Engineer: The target is a helix-turn-helix transcriptional regulator from Bacteroidota.

Target sequence: MKNKSNTISLDTMIDKHIGKKGTLKRETFEYELSIDLLGQAIREARQQKNLTQEELGEMVGVQKSQISKIENSVKNARIETILKVFSALGAKINFSIEINNRRLAI

Starting minibinder: SKKEKILEAPQDVLEEIKGMSRADDIATILDAFVRFIKNVADPDDQDAKDVIKTLKDFINNVDDKLSDAEKKAQAVATVEKTVRMMAAVV

Predicted complex (target, then binder):
């Protein structure tokens, strides 16, 4: 196995194996990664509040298994459920939407 | 060829983990590695599934009471384990 001991950023790995920024494959990868990271942020916020998945589920009105799925990926969660989860954790979500170089903050 | 590309990426991941000053970004790096594996591996490849599970179990269960150095050492060991898992598939 060839070993490269260079200091290589994560962008370099993704460029090499997935594609460069601006390509459809790269942008899809970045989007899916962002969805993964949102689930991880929920898990970290829950842990900072010393809540179990069961306790958070009770606060939101969903089962523990649904919290576990959301923390692994928000992809299949309803936006309503995601908003309830963040609200239960004391977090405020801000949406930043850009359309034709016009930015909308919600 | 795909297996060779998958085996090259872990070194990039290891160098990124070893170079970070805080452990906060370990989960981000490992999630990116998981997403990379999902993108390049055959979805039916059991060894890829096992590697993904190993990484996700680590991300979800790392003890936040550990020092940054201990977290990094565990992350490095986990990535090295996944390299051995992938290499055994050949």
């Amino acid at each position: 196995m060839k070993n490269k001991s260079n200091t290589i950023s994560l962008d370099t790995m993704i460029d090499k194996h997935i594609g460069k920024k601006g390509t459809l494959k790269r942008e899809t990868f970045e989007y899916e990664l962002s969805i993964d990271l949102l689930g991880q942020a929920i898990r970290e916020a829950r842990q900072q509040k010393n809540l179990t998945q069961e306790e958070l589920g009770e606060m939101v009105g969903v089962q523990k298994s649904q919290i576990s799925k959301i923390e692994n990926s928000v992809k299949n969660a309803r936006i309503e459920t995601i908003l309830k989860v963040f609200s239960a954790l004391g977090a405020k979500i801000n949406f930043s939407i850009e359309i034709n170089n016009r930015r909308l903050a919600i | 060829s795909k297996k060779e590309k998958i085996l090259e990426a872990p070194q990039d991941v290891l160098e990124e983990i070893k170079g970070m000053s805080r452990a906060d970004d370990i989960a981000t790096i490992l999630d990116a590695f998981v997403r990379f594996i999902k993108n390049v591996a055959d979805p039916d490849d059991q060894d890829a599934k096992d590697v993904i599970k190993t990484l996700k179990d680590f991300i979800n269960n790392v003890d936040d009471k550990l020092s940054d150095a201990e977290k990094k050492a565990q992350a490095v060991a986990t990535v090295e384990k996944t390299v051995r898992m992938m290499a055994a598939v050949v």

Analyst: Every structure and outcome here is a computed prediction, not a measurement.

Engineer: What happens to binding with A32->T in the binder's second helix?

Analyst: It is predicted to rise, making this the working design. Alanine and threonine both rest against target L10 and L33, so the larger, branched side chain may fill that hydrophobic space better.

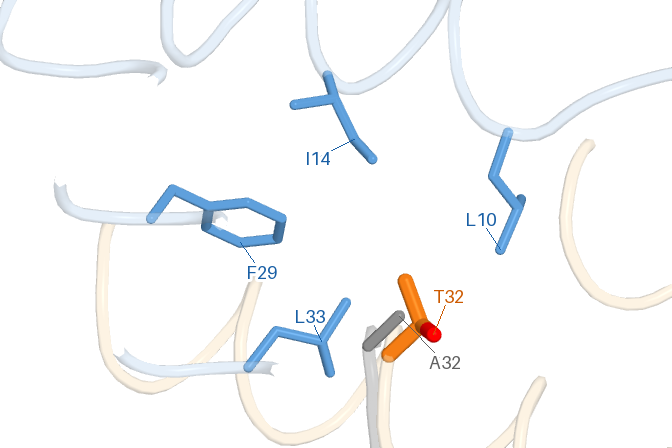
A32->T beside target L10, I14, F29 and L33, with the old side chain gray, the new one orange and target residues blue. Here and below, any dashes link polar atoms that lie close in one sampled model; the discussion ignores those that don't recur across predictions.

Engineer: Does A27->L, in the same helix, enhance binding?

Analyst: Yes, in the prediction, so it stays. Alanine grazes target Q40, and leucine only grazes Q40 and E44. However, the binder shifts: its E16 hydrogen-bonds to the backbone of target L10, and its F33 meets that leucine. These contacts may explain the gain, although binder D24 now approaches the similarly charged target E44.

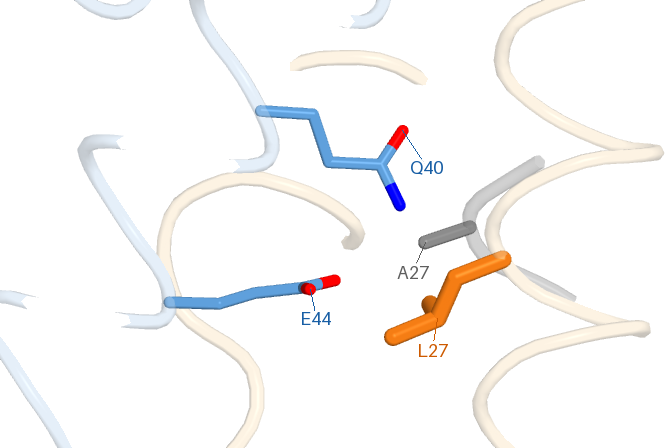
A27->L with target Q40 and E44.

Engineer: How does L27->E rank against the working design?

Analyst: The working design is predicted to bind far more strongly, so leucine remains. Its light contacts give way to no reliable placement of the binder. Repulsion from target E44 is a possible cause.

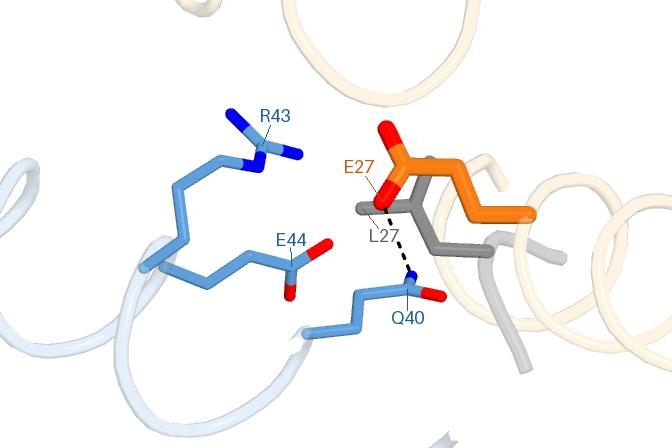
L27->E with target Q40, R43 and E44.

Engineer: What does D31->R do to binding?

Analyst: Predicted binding goes up, and arginine is kept. Aspartate at this second-helix position touches target L37. Arginine retains that contact and also lies against target Q40, hydrogen-bonding to it. Its reach and hydrogen-bond donors probably suit this partly polar surface.

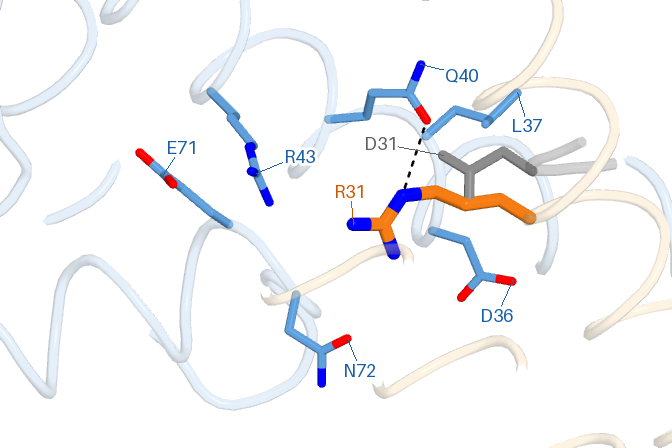
D31->R among target D36, L37, Q40, R43, E71 and N72.

Engineer: Does R35->A, one turn along, improve binding?

Analyst: No, modelled binding falls, so R35 stays. Arginine lies across target F29, E32 and L33 and forms salt bridges with E32 and D36. Alanine keeps only the F29 contact, suggesting that the lost packing and charge pairing matter.

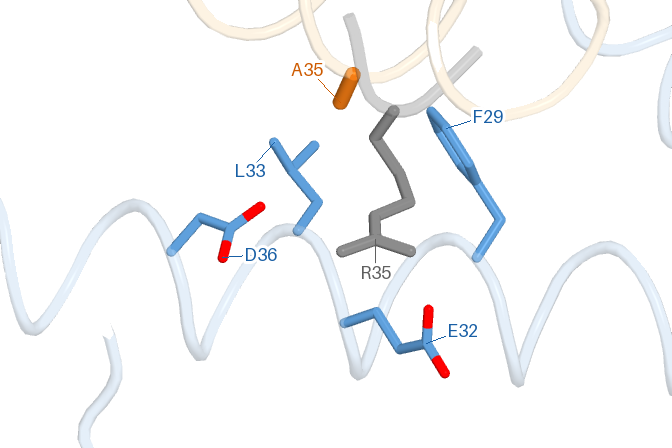
R35->A with target F29, E32, L33 and D36.

Engineer: Which binds more strongly, the working design or a candidate with D24->S and I29->K?

Analyst: The candidate is predicted stronger, and both second-helix substitutions carry forward. Serine preserves the backbone hydrogen bond to target Q40 while removing a negative charge near target E44. Lysine settles against target L10, which isoleucine only brushed. Binder R31 also gains a hydrogen bond to the backbone of target N72, and binder D64 a salt bridge with target R43. Either substitution could be responsible.

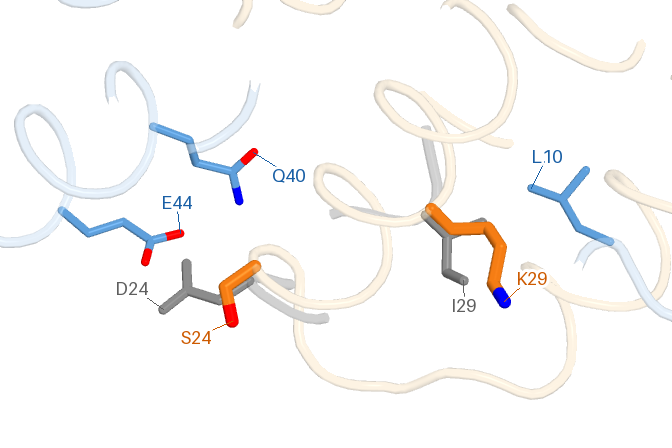
D24->S and I29->K with target L10, Q40 and E44.

Engineer: What happens with Q11->L, E15->H, R31->K and R35->F together?

Analyst: Binding is expected to drop, and none is kept. In the first helix, position 11 loses a faint contact with target K2, while 15 still meets target T7. Lysine trades hydrogen bonds to target Q40 and N72 for one to the D36 backbone. Phenylalanine preserves the packing at 35 but cannot form salt bridges. Those polar losses are plausible causes, though neither is isolated here.

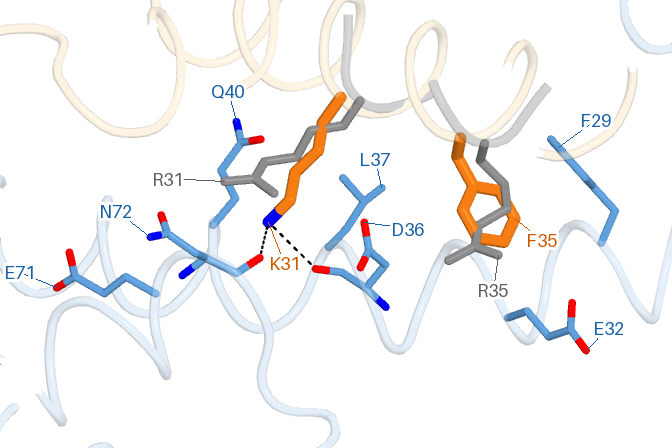
R31->K and R35->F with target F29, E32, D36, L37, Q40 and N72.

Engineer: Does combining K5->I, D12->V, L27->A and F33->L enhance binding?

Analyst: Yes, computed binding improves, and all four are adopted. Isoleucine keeps lysine's contact with target H17. Valine gives up target T7 and a salt bridge with K2, keeps I8 and M13, and adds S9. Position 27 remains peripheral, and 33 loosens against target L10. Meanwhile binder E8 meets target M13, binder V13 meets target L10, and binder N60 gains a backbone hydrogen bond to target R43. A more hydrophobic first helix may seat better, but credit belongs to the group.

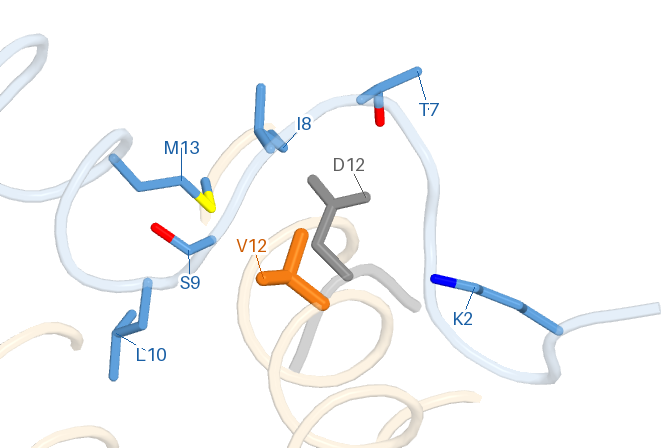
D12->V with target K2, T7, I8, S9, L10 and M13.

Engineer: Where does a candidate with S24->Y, N39->A, I59->E and N60->Q rank?

Analyst: It looks equivalent in the prediction, so the working design stands. Tyrosine adds contact with target Q40 and E44, while alanine keeps target F29 but loses I18. In the third helix, position 60 loses its hydrogen bonds to target R43 and N72, while 59 gains a backbone bond to R43. Binder R31 also changes hydrogen-bond partners. Gains and losses may cancel.

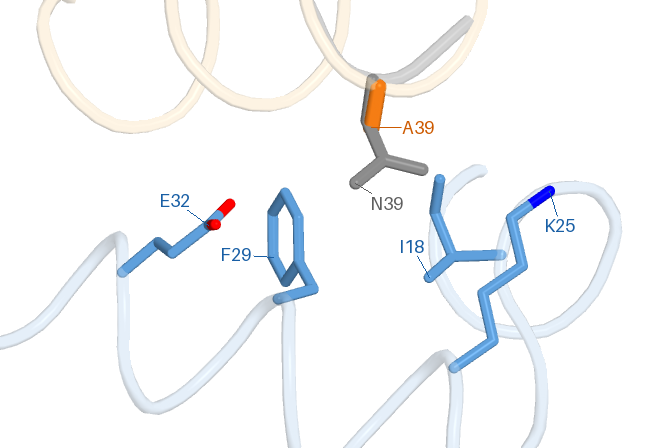
N39->A with target I18, K25, F29 and E32.

Engineer: How does binding respond to E15->K?

Analyst: It is predicted to stay put, and E15 remains. Glutamate only skims target S5 and lysine finds no lasting partner, so the charge reversal probably has little to act on.

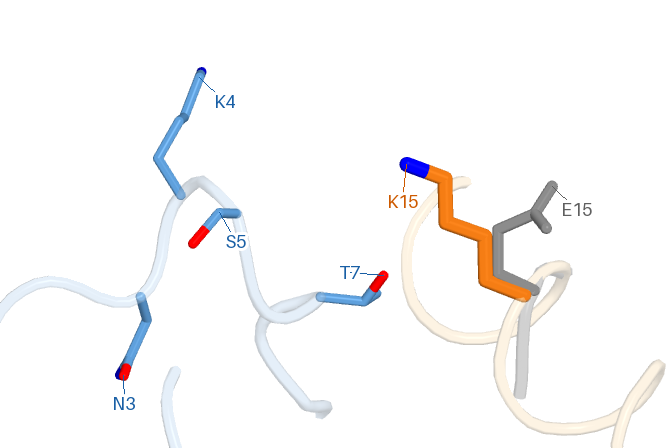
E15->K with target N3, K4, S5 and T7.

Engineer: Do I5->V, R35->E, N61->S and D64->N together strengthen binding?

Analyst: No, they reduce predicted binding and are dropped. Positions 5 and 64 still meet target H17 and Q47 respectively, and 61 loses only a glancing contact with target R43. Glutamate at 35 keeps the packing but loses the salt bridges and puts negative charge beside target E32, the likeliest cause among the four.

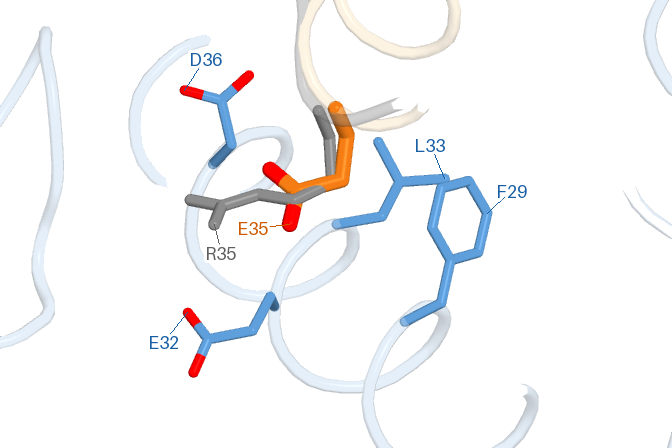
R35->E with target F29, E32, L33 and D36.

Engineer: Rank A9->T, E15->R, A27->R and R35->A, combined, against the working design.

Analyst: The working design is modelled as far stronger and stays. Position 9 still touches target M13, and 15 now reaches target N6. Arginine at 27 meets target Q40 but approaches positive R43, while alanine again strips the salt bridges from 35. That substitution hurts alone in an earlier design, and repulsion at 27 may compound it.

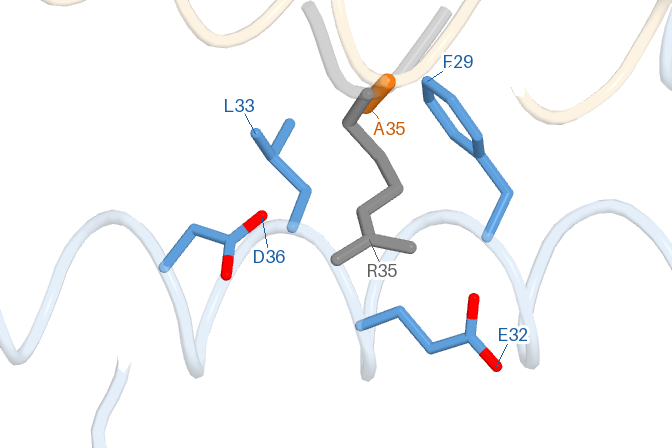
R35->A near target F29, E32, L33 and D36.

Engineer: What happens with K56->E in the third helix?

Analyst: Computed binding is about the same, so K56 stays. Either side chain only brushes target N72. New hydrogen bonds from binder R31 to target N72 and binder N39 to target E32 bring no evident benefit.

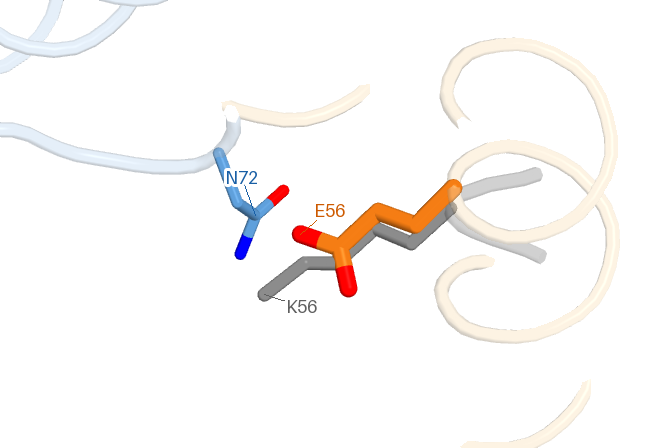
K56->E with target N72.

Engineer: Does pairing S24->R with R35->W enhance binding?

Analyst: No, predicted binding falls sharply, and neither is kept. Position 24 loses its faint contact with target E44. Tryptophan merely grazes target D36, abandoning arginine's packing and salt bridges. The binder shifts, and its N60 loses the hydrogen bonds to target R43 and N72. The bulky ring may fit poorly, though position 24 could contribute.

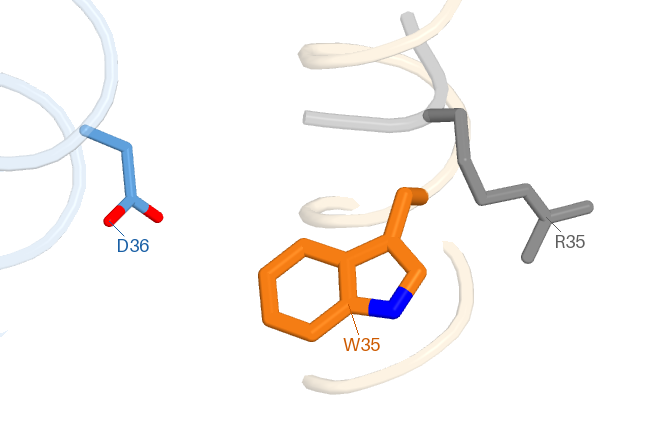
R35->W near target D36, with the old binder laid onto the new pose.

Engineer: How does R31->K alone compare with the working design?

Analyst: The working design is expected to bind more strongly, so arginine stays. Lysine still lies against target L37 and Q40, but hydrogen-bonds to the D36 backbone instead of Q40. Binder N60 also loses its bond to target N72. Positive charge alone seems insufficient: arginine's longer, forked side chain probably matters.

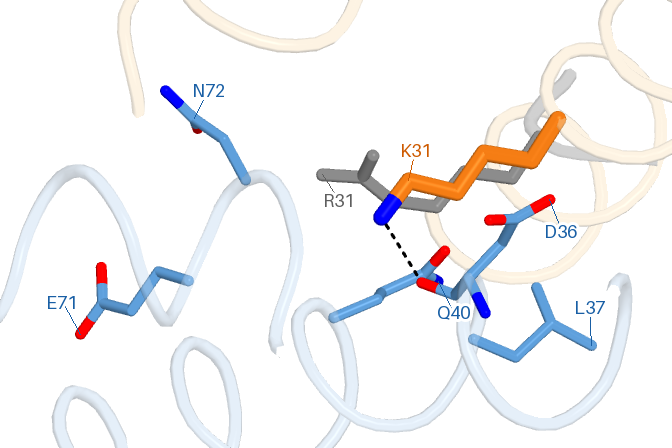
R31->K with target D36, L37, Q40, E71 and N72.

Engineer: What do A9->E, E15->A, E16->K and N39->D do together?

Analyst: Modelled binding drops steeply, and all are discarded. Position 9 moves from target M13 to L10, 15 loses its light touch on target S5, and 16 loses target S9 and the L10 backbone hydrogen bond. Aspartate at 39 keeps target F29 but loses I18. Binder E8 and V12 also leave target M13, and binder V13 leaves target L10. New charge against this hydrophobic patch may unseat the first helix, but no single substitution can be blamed.

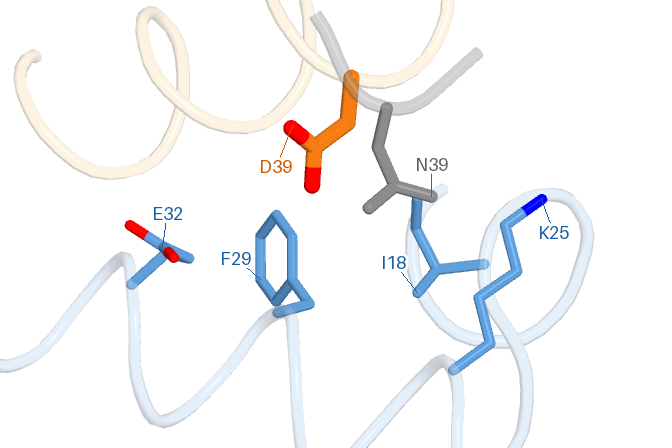
N39->D with target I18, K25, F29 and E32.

Engineer: Which design ranks highest overall?

Analyst: The one carrying K5->I, D12->V, D24->S, I29->K, D31->R, A32->T and F33->L. It is predicted to bind far better than the start, with a confidently modelled interface.

Its sequence: SKKEIILEAPQVVLEEIKGMSRASDIATKLRTLVRFIKNVADPDDQDAKDVIKTLKDFINNVDDKLSDAEKKAQAVATVEKTVRMMAAVV

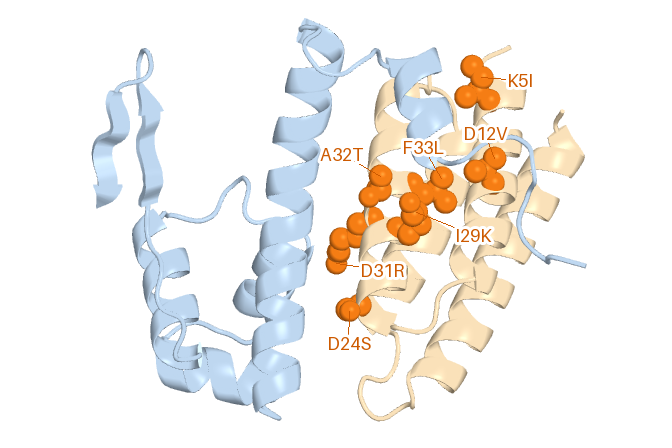
The final complex, target pale blue and binder pale orange, with side chains that differ from the start as orange spheres.

Engineer: What does this target want from a binder?

Analyst: The predictions favor two arginines on the binder's second helix: R35 to pair with target E32 and D36, and R31 to cover target L37 and hydrogen-bond to Q40. They prefer threonine to alanine at 32, against target L10 and L33. Binder F36, never varied, spreads its ring across target L10, M13, I14, H17 and I18.

On the binder's first helix, they favor nonpolar I5, A9, V12 and V13 facing the target's L10, M13 and H17 patch, with binder E16 accepting a backbone hydrogen bond. That advice rests on contacts and grouped substitutions. Binder N60 adds polar contacts from the third helix, while positions 15 and 56 tolerate charge reversal.

The predictions argue against replacing either arginine, even with lysine at 31, and against glutamate at 27. More tentatively, they disfavor placing like charges beside target R43 or E44, or adding charge at binder position 9.